# Redesigning a minibinder for an Amycolatopsis DUF6292 protein

The target is a DUF6292 domain-containing protein from Amycolatopsis.

Target sequence: MDIDDSTPQWRRLCHYVSEVAVAVGVGPEACCCSPDTRANAYIAVEHRIPRYAERDVALLWDEENGWAVAVETGCGEDLLVLHYLDGEITPAPDVVADFLDSVVLSTPAATPHPIG

Starting binder: GSLSEEEMKREIIKQIENAIKFIRRRELAIIARFFRKGKELKKLAEKYPVLYEAVMVVLNELWKFKRDMRGYSDEDFDEFIEFLEGVKERLKQ

Modelled complex:
Amino acid sequence: MDIDDSTPQWRRLCHYVSEVAVAVGVGPEACCCSPDTRANAYIAVEHRIPRYAERDVALLWDEENGWAVAVETGCGEDLLVLHYLDGEITPAPDVVADFLDSVVLSTPAATPHPIG
Amino acid sequence: GSLSEEEMKREIIKQIENAIKFIRRRELAIIARFFRKGKELKKLAEKYPVLYEAVMVVLNELWKFKRDMRGYSDEDFDEFIEFLEGVKERLKQ
Repeated sequence: MDIDDSTPQWRRLCHYVSEVAVAVGVGPEACCCSPDTRANAYIAVEHRIPRYAERDVALLWDEENGWAVAVETGCGEDLLVLHYLDGEITPAPDVVADFLDSVVLSTPAATPHPIG
Repeated sequence: GSLSEEEMKREIIKQIENAIKFIRRRELAIIARFFRKGKELKKLAEKYPVLYEAVMVVLNELWKFKRDMRGYSDEDFDEFIEFLEGVKERLKQ
């Protein structure tokens, strides 16, 4: 994507990413768009994934793959992508929020005690 | 939880080193996570004036960096990295 700093397309992308940030419960300081050769974005969410309880969670976006949920691998290492959101590259913000919630629910911690 | 002054210093330095690593690799969107971590460290460092000032200065410059980075040349990135290295070195004294 050829993005000029002043183009309406870039401003719309940044606005969209900020709307997703709001939908997942964080402010504009927690999200960032990158003007790399392929547009991408990062949202630092407050959610925790029980299987990875000590790791920070992120939503990643790029123009080729759309949204993904990832966790930090620790100590400033790279990210581990857990799941990609299938479908549209830029779905409605609530769809992304629901996706994040579903990943949290589908990766539970240790097996719960038997009911008995 | 509360960190000792030395634990706080080590954590601040670690976050600065991580930020430098990602900036050198031009992985710039991830900078957003350092605002979250920096806000937390600022609150915890309130009782240690030198550390508090360092976190405040880094967060202010990181905000300007996030705002302006689309127009940065390689020299601009190098200057920001030098700023971060300077804060880190001051903390290590």

All structures here are computer models, and every binding outcome is predicted from them rather than measured.

## Round 1: A29G + A32M

What happens when two alanines in the binder's second helix become glycine and methionine? The result is a large predicted loss, with no reliable binding pose. Binder A29 rested against target S34 and A41, and binder A32 against target C31. Glycine may loosen the helix, or methionine may crowd a close fit. The starting design remains the incumbent.

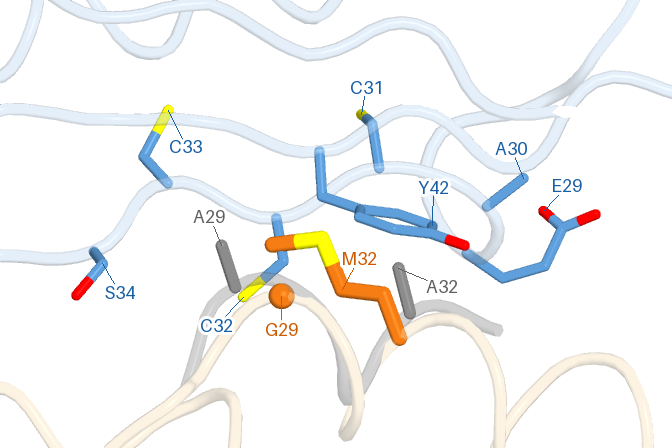
A29G + A32M overlaid on the earlier pose near target C31 and S34, with old side chains gray, new ones orange and target residues blue. Here and below, any dashes link polar atoms that lie close in one sampled model; a bond that most other predictions lack is treated as absent in the text.

## Round 2: A29V + R33S + R70Y

How do valine and serine in the second helix fare with tyrosine in the third? Predicted binding is essentially unchanged. Binder V29 lies along target C32, C33, S34 and Y42. Binder Y70 keeps arginine's contacts with target W10 and P35, and adds a hydrogen bond to the target's C33 backbone. However, binder S33 gives up a salt bridge to target E72. These changes may cancel, and the incumbent stays.

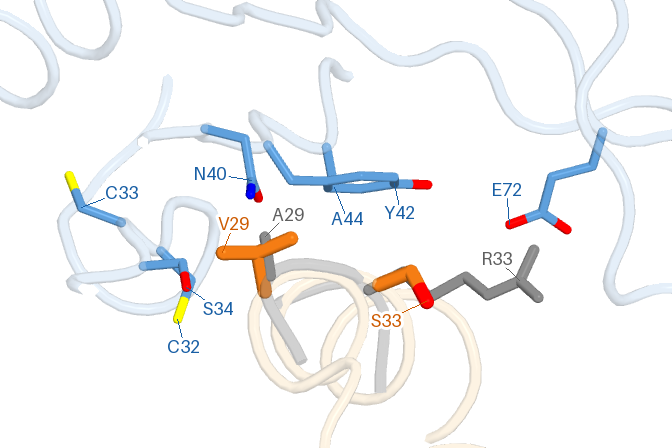
A29V + R33S beside target C32, S34, Y42 and E72.

## Round 3: F22N + F35Y + K37E

What if two phenylalanines become more polar and a lysine turns acidic? This is expected to be a much weaker binder, and its placement is uncertain. In the first helix, binder F22 only grazed the target, while binder F35 leaned on target E29. Binder K37 paired with target D56, so glutamate there could turn attraction into repulsion, though its effect is not isolated.

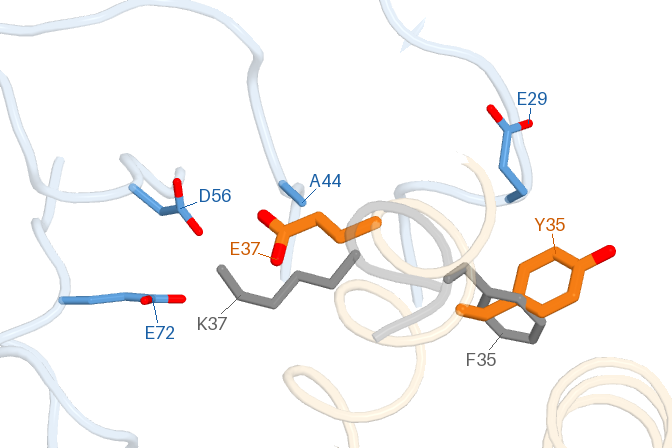
F35Y + K37E overlaid on the earlier pose near target E29 and D56.

## Round 4: F22V + A29S + R33P

Can the binder take valine in its first helix, with serine and proline in its second? The combination brings a large predicted loss and no dependable pose. Binder R33 lay against target Y42 and paired with target E72. Proline removes that charge and lacks the backbone NH that a helix uses for hydrogen bonding. It is a plausible cause, but the other substitutions could contribute.

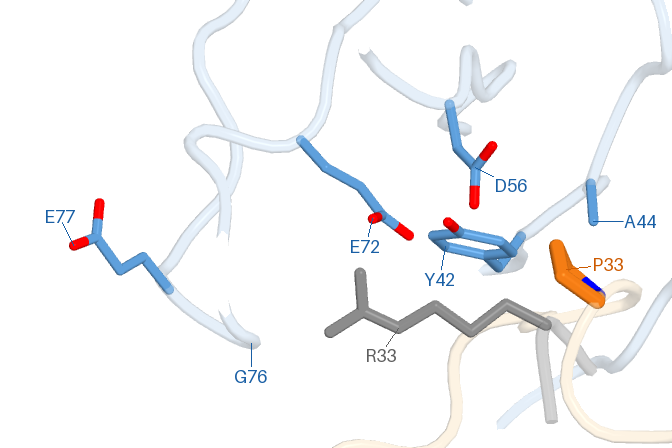
R33P overlaid on the earlier pose near target Y42 and E72.

## Round 5: M8L + I30R + R70H

What comes of one substitution in each helix? Together they give a predicted gain. Binder I30 touched target Y42. Arginine keeps that contact, reaches target L79, forms a salt bridge with target E72 and hydrogen-bonds to the target's G76 backbone. Its long stem and charged tip seem suited to this partly hydrophobic, partly acidic patch.

Binder H70 retains target P35 but loses W10, and binder position 8 has no lasting contact with either side chain. Credit cannot be divided, and all three substitutions enter the new incumbent.

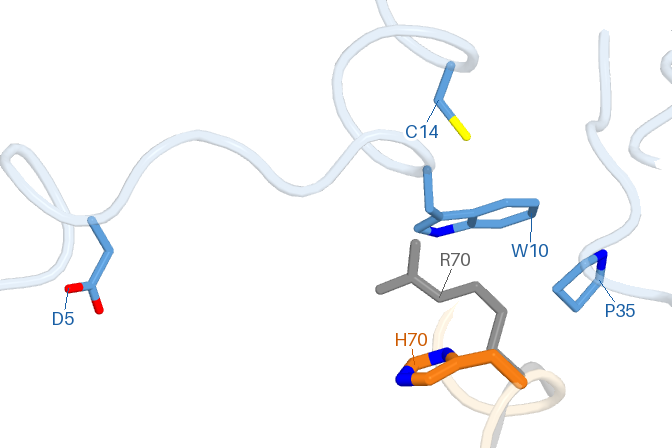
R70H beside target W10 and P35.

## Round 6: I31Y

Does tyrosine suit position 31 in the second helix? It produces a large predicted loss. Both the old isoleucine and the new tyrosine touch target C32, so the contacts do not explain the result.

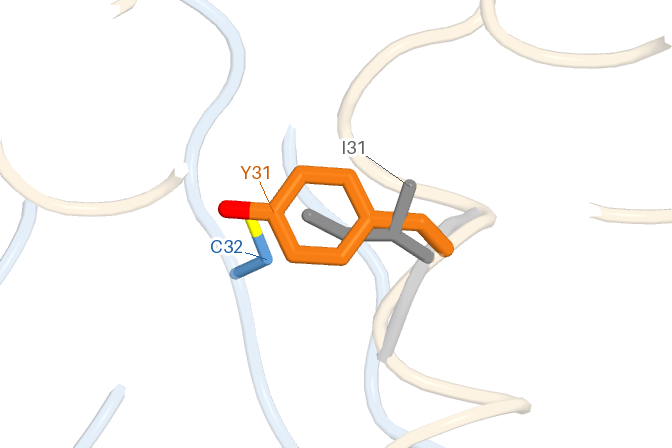
I31Y beside target C32.

## Round 7: R25L + R30P

How does the binder fare when two arginines become leucine and proline? It is expected to be a far weaker binder, and the model cannot place it with confidence. Binder R25, in the first helix, paired with target E77, and binder R30 with target E72. Neither replacement can form a salt bridge, which probably matters against such an acidic surface.

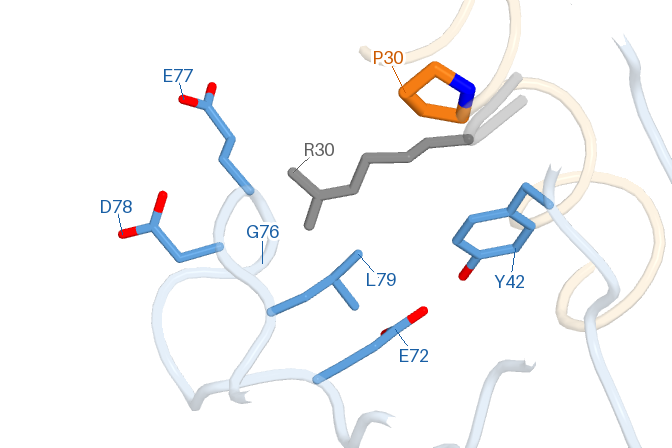
R30P near target Y42, E72 and L79.

## Round 8: I31F + M69F

What do phenylalanines in the second and third helices bring? They bring a predicted loss. Binder M69 only brushed the target, whereas F69 settles against target C32, S34 and P35. Binder F31, though, loses isoleucine's contact with target C32. Together with round 6, this suggests that an aromatic ring fits position 31 poorly.

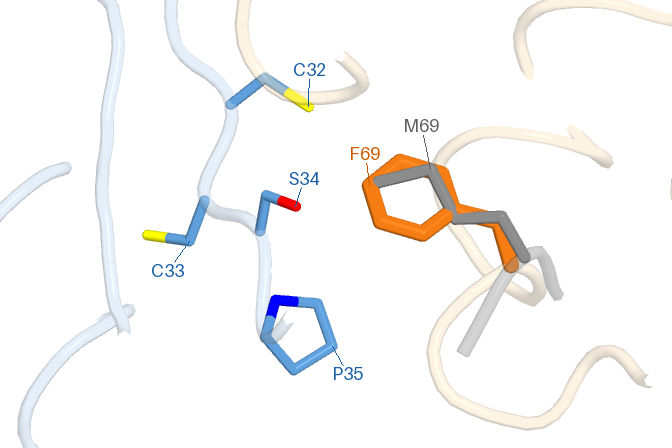
M69F beside target C32, S34 and P35.

## Round 9: K39D

What does reversing a charge farther along the second helix do? The variant is expected to be a weaker binder. Binder K39 made only glancing contact with target E29, and aspartate makes no steady contact at all. Charges act at a distance, so adding an acid near an acidic target may be costly even without touching it.

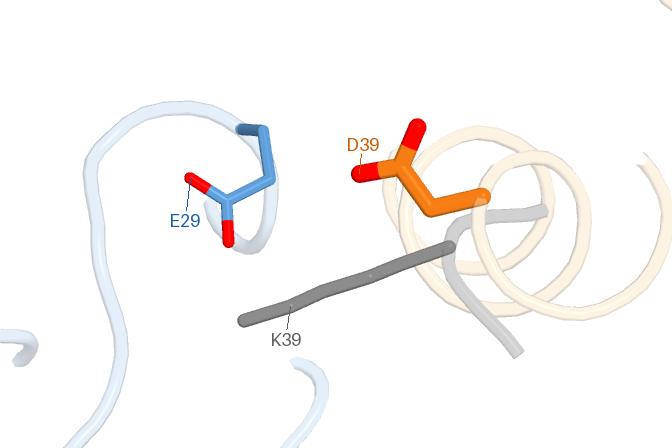
K39D near target E29.

## Round 10: A32P

Can proline stand in for alanine at position 32? The predicted loss is large, and no trustworthy pose emerges. Binder A32 sat against target C31 and Y42. Proline probably distorts the second helix where it lies close to these strand residues.

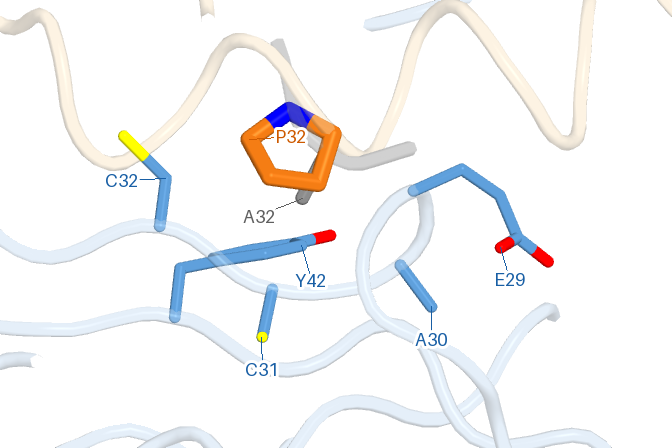
A32P near target C31 and Y42.

## Round 11: K14R + R30Y + F35L

How do arginine, tyrosine and leucine perform at these three positions? The set yields a predicted loss. Binder position 14 stays marginal, and binder L35 touches target E29 as phenylalanine did. Binder Y30 still meets target Y42 and L79, but lacks arginine's salt bridge to target E72 and its hydrogen bond to the target's G76 backbone. Those missing polar contacts are the likeliest explanation.

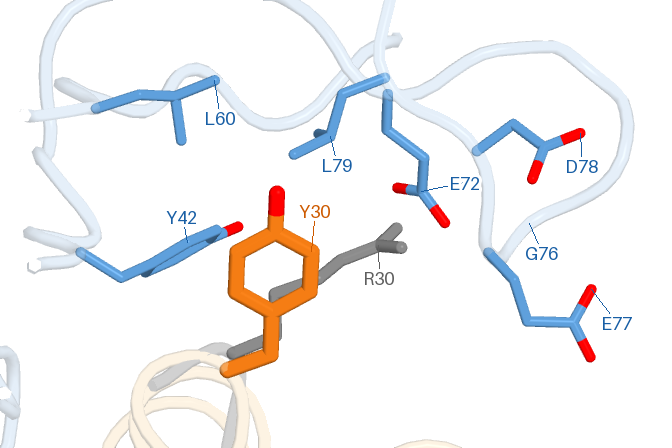
R30Y among target Y42, E72, G76 and L79.

## Round 12: N18I + R36K

What follows from isoleucine in the first helix and lysine in the second? This pair is expected to make a stronger binder. Binder N18 skimmed the target's G74–G76 loop, while isoleucine offers a hydrophobic surface to target C75. Binder R36 rested on target A44 and E46, and lysine forms a salt bridge with that glutamate despite the nearby positive charge of target R48. Either substitution could be responsible, and both join the incumbent.

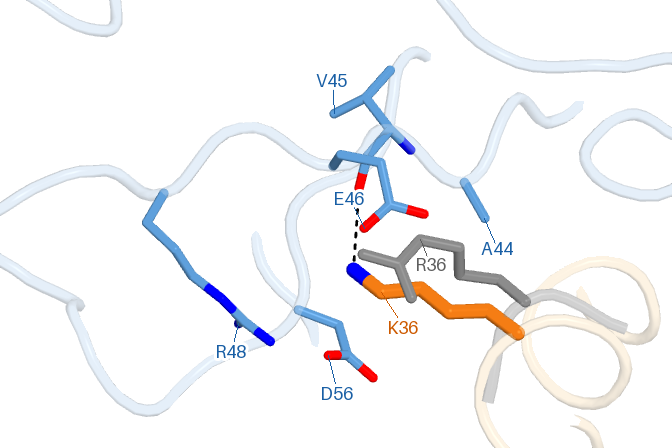
R36K near target A44, E46 and R48.

## Round 13: K21L

Does it matter if a lysine in the first helix becomes leucine? Predicted binding holds about level. Binder K21 hydrogen-bonded to the target's C75 backbone, while leucine only brushes target C75 and G76. That bond appears dispensable, but the incumbent keeps its lysine.

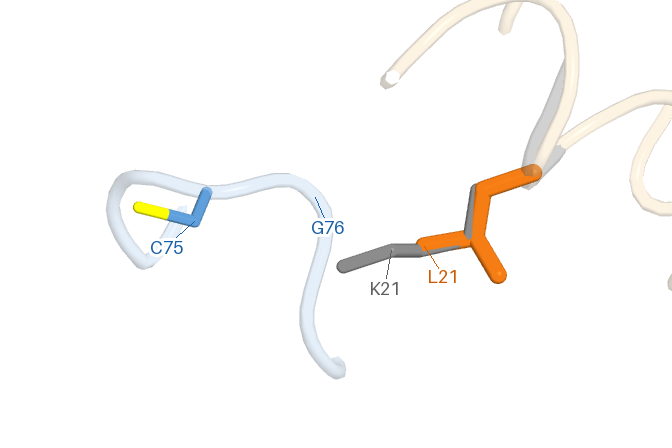
K21L beside target C75 and G76.

## Round 14: R30H

Can histidine take over from arginine at position 30? A large predicted loss results. In the incumbent, binder R30 pairs with target E72, and its backbone partner on the target is now E77. Histidine keeps the contacts with target Y42 and L79 but makes neither polar link, probably because it is shorter and mostly uncharged.

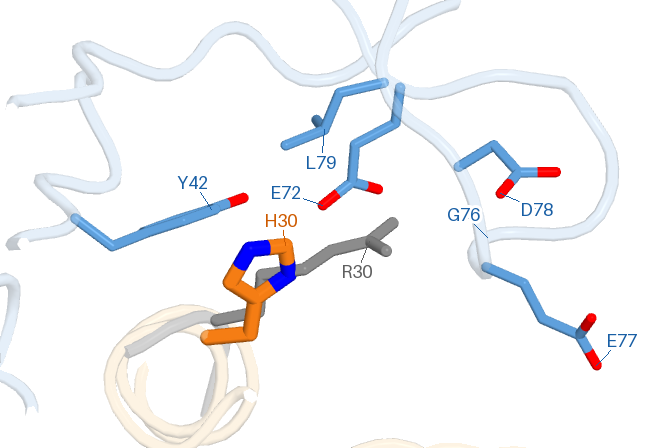
R30H among target Y42, E72, E77 and L79.

## Round 15: R30N

What about asparagine at the same position? It too is expected to be a much weaker binder. Of arginine's target partners, only Y42 remains, with L79, E72 and the E77 backbone all lost. Polarity alone seems insufficient here without length and positive charge.

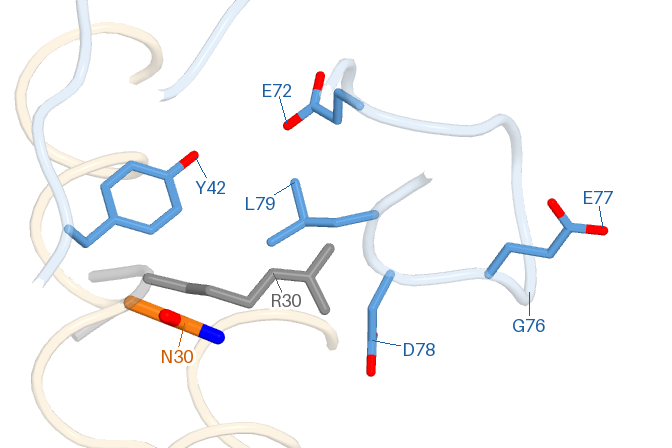
R30N near target Y42, E72 and L79.

## Round 16: A29S

What does a hydroxyl added to alanine 29 do by itself? It delivers a predicted gain. Binder A29 touched target A41 and Y42, whereas serine nestles against target C33, N40 and A41 and hydrogen-bonds to N40. A small hydrogen-bonding side chain appears to suit this spot, so the loss in round 4 probably came from the accompanying substitutions.

Binder K14 and Q15 also gain contacts with target C75. Binder R30 loses its salt bridge to target E72, so that bridge is unlikely to be arginine's whole value. This variant becomes the incumbent.

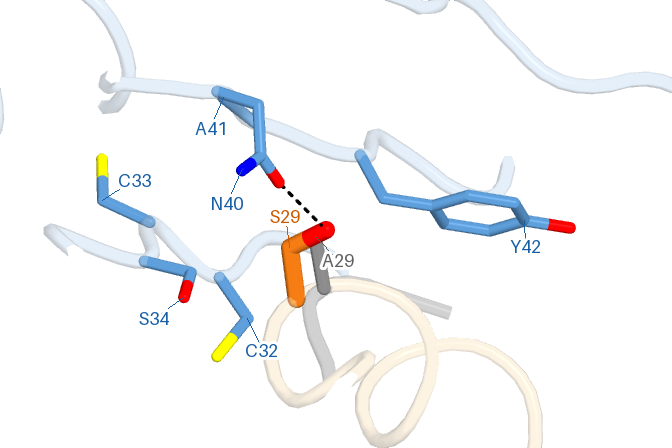
A29S among target C33, N40 and A41.

## Round 17: K36E

How does glutamate compare with lysine at position 36? It causes a large predicted loss. Binder K36 now pairs with target D56, and glutamate finds no steady partner, not even the positive target R48. The acidic target residues E46 and D56 probably dominate this patch.

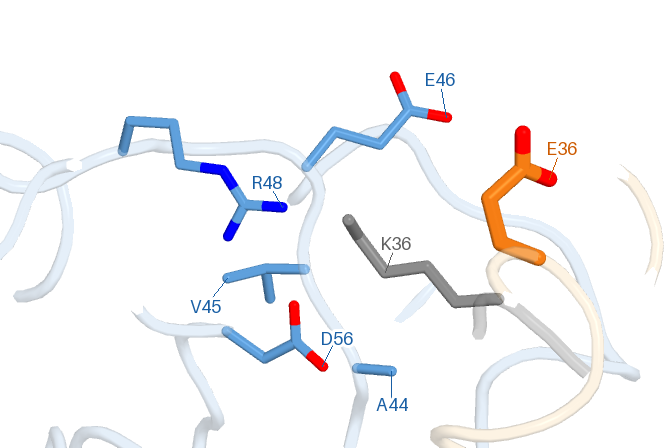
K36E near target E46, R48 and D56.

## Round 18: R33Y + M69Y

What happens with tyrosines in the second and third helices? The variant is expected to be a far weaker binder. Binder Y33 still touches target Y42 and E72, but trades the E72 salt bridge for a hydrogen bond to target D56. Binder Y69 hydrogen-bonds to the target's C33 backbone, while the first helix loses some loop contacts and gains others. Serine at 33 also lacked the bridge in round 2 with no net predicted loss, so the contacts give no clear explanation.

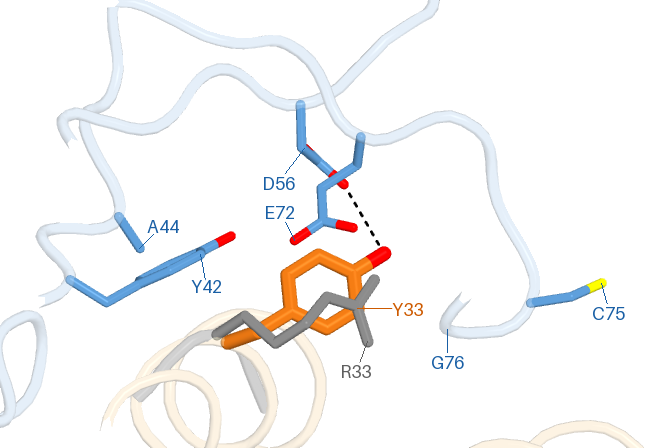
R33Y beside target Y42, D56 and E72.

## Round 19: F35G + M69F + S73D

How do glycine, phenylalanine and aspartate work together? There is no appreciable change in predicted binding. Binder G35 gives up most of phenylalanine's contact with target E29, while binder F69 gains contacts with target C32 and S34, possibly compensating. Binder position 73, in a loop, has no steady target contact before or after. The incumbent stays.

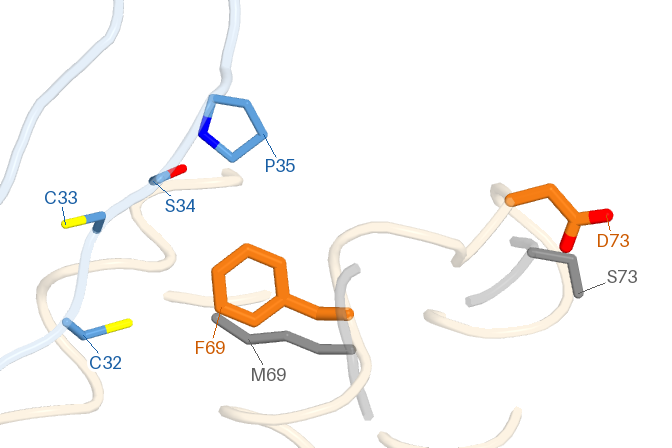
M69F + S73D, shown with target C32, S34 and P35.

## The resulting design

The best design is the incumbent from round 16, carrying M8L + N18I + A29S + I30R + R36K + R70H. It is expected to be a much stronger binder than the starting design, and its interface is modeled with confidence.

Final binder: GSLSEEELKREIIKQIEIAIKFIRRRELSRIARFFKKGKELKKLAEKYPVLYEAVMVVLNELWKFKRDMHGYSDEDFDEFIEFLEGVKERLKQ

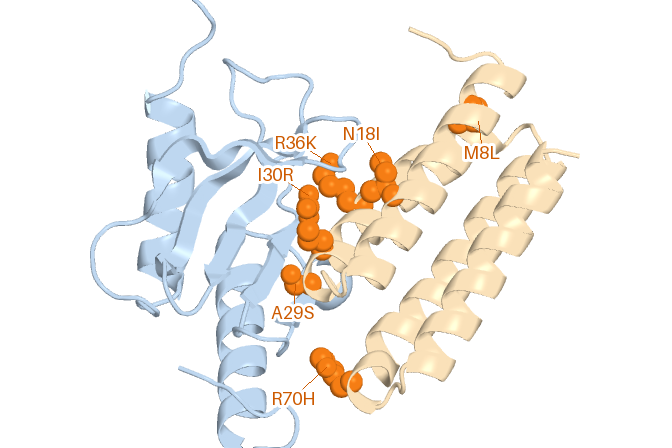
The final complex, with the target pale blue, the binder pale orange and side chains that differ from the start as orange spheres.

## What this target wants from a binder

The predictions favor a second helix with small side chains against the target's strands and positive ones toward its acids. Binder S29 hydrogen-bonds to target N40, while binder A32 sits against target C31 and C32. Position 30 favors arginine, which spans target Y42, L79 and the E77 backbone. Position 31 favors isoleucine over aromatic rings, and position 36 favors lysine near target E46 and D56. Binder R33 pairs with target E72, though its individual value is untested.

The first helix holds the target's C75–E77 loop through hydrophobic I18 and F22 and basic K21 and R25, with leucine tolerated at 21. In the third helix, binder K66 hydrogen-bonds to the target backbone at P28 and C31, and binder H70 rests on target W10 and P35.

The predictions argue against acids at binder positions 36 and 39, histidine or asparagine at 30, and proline at 32. With less certainty, they also disfavor an acid at 37, tyrosine at 30, and proline at 30 or 33.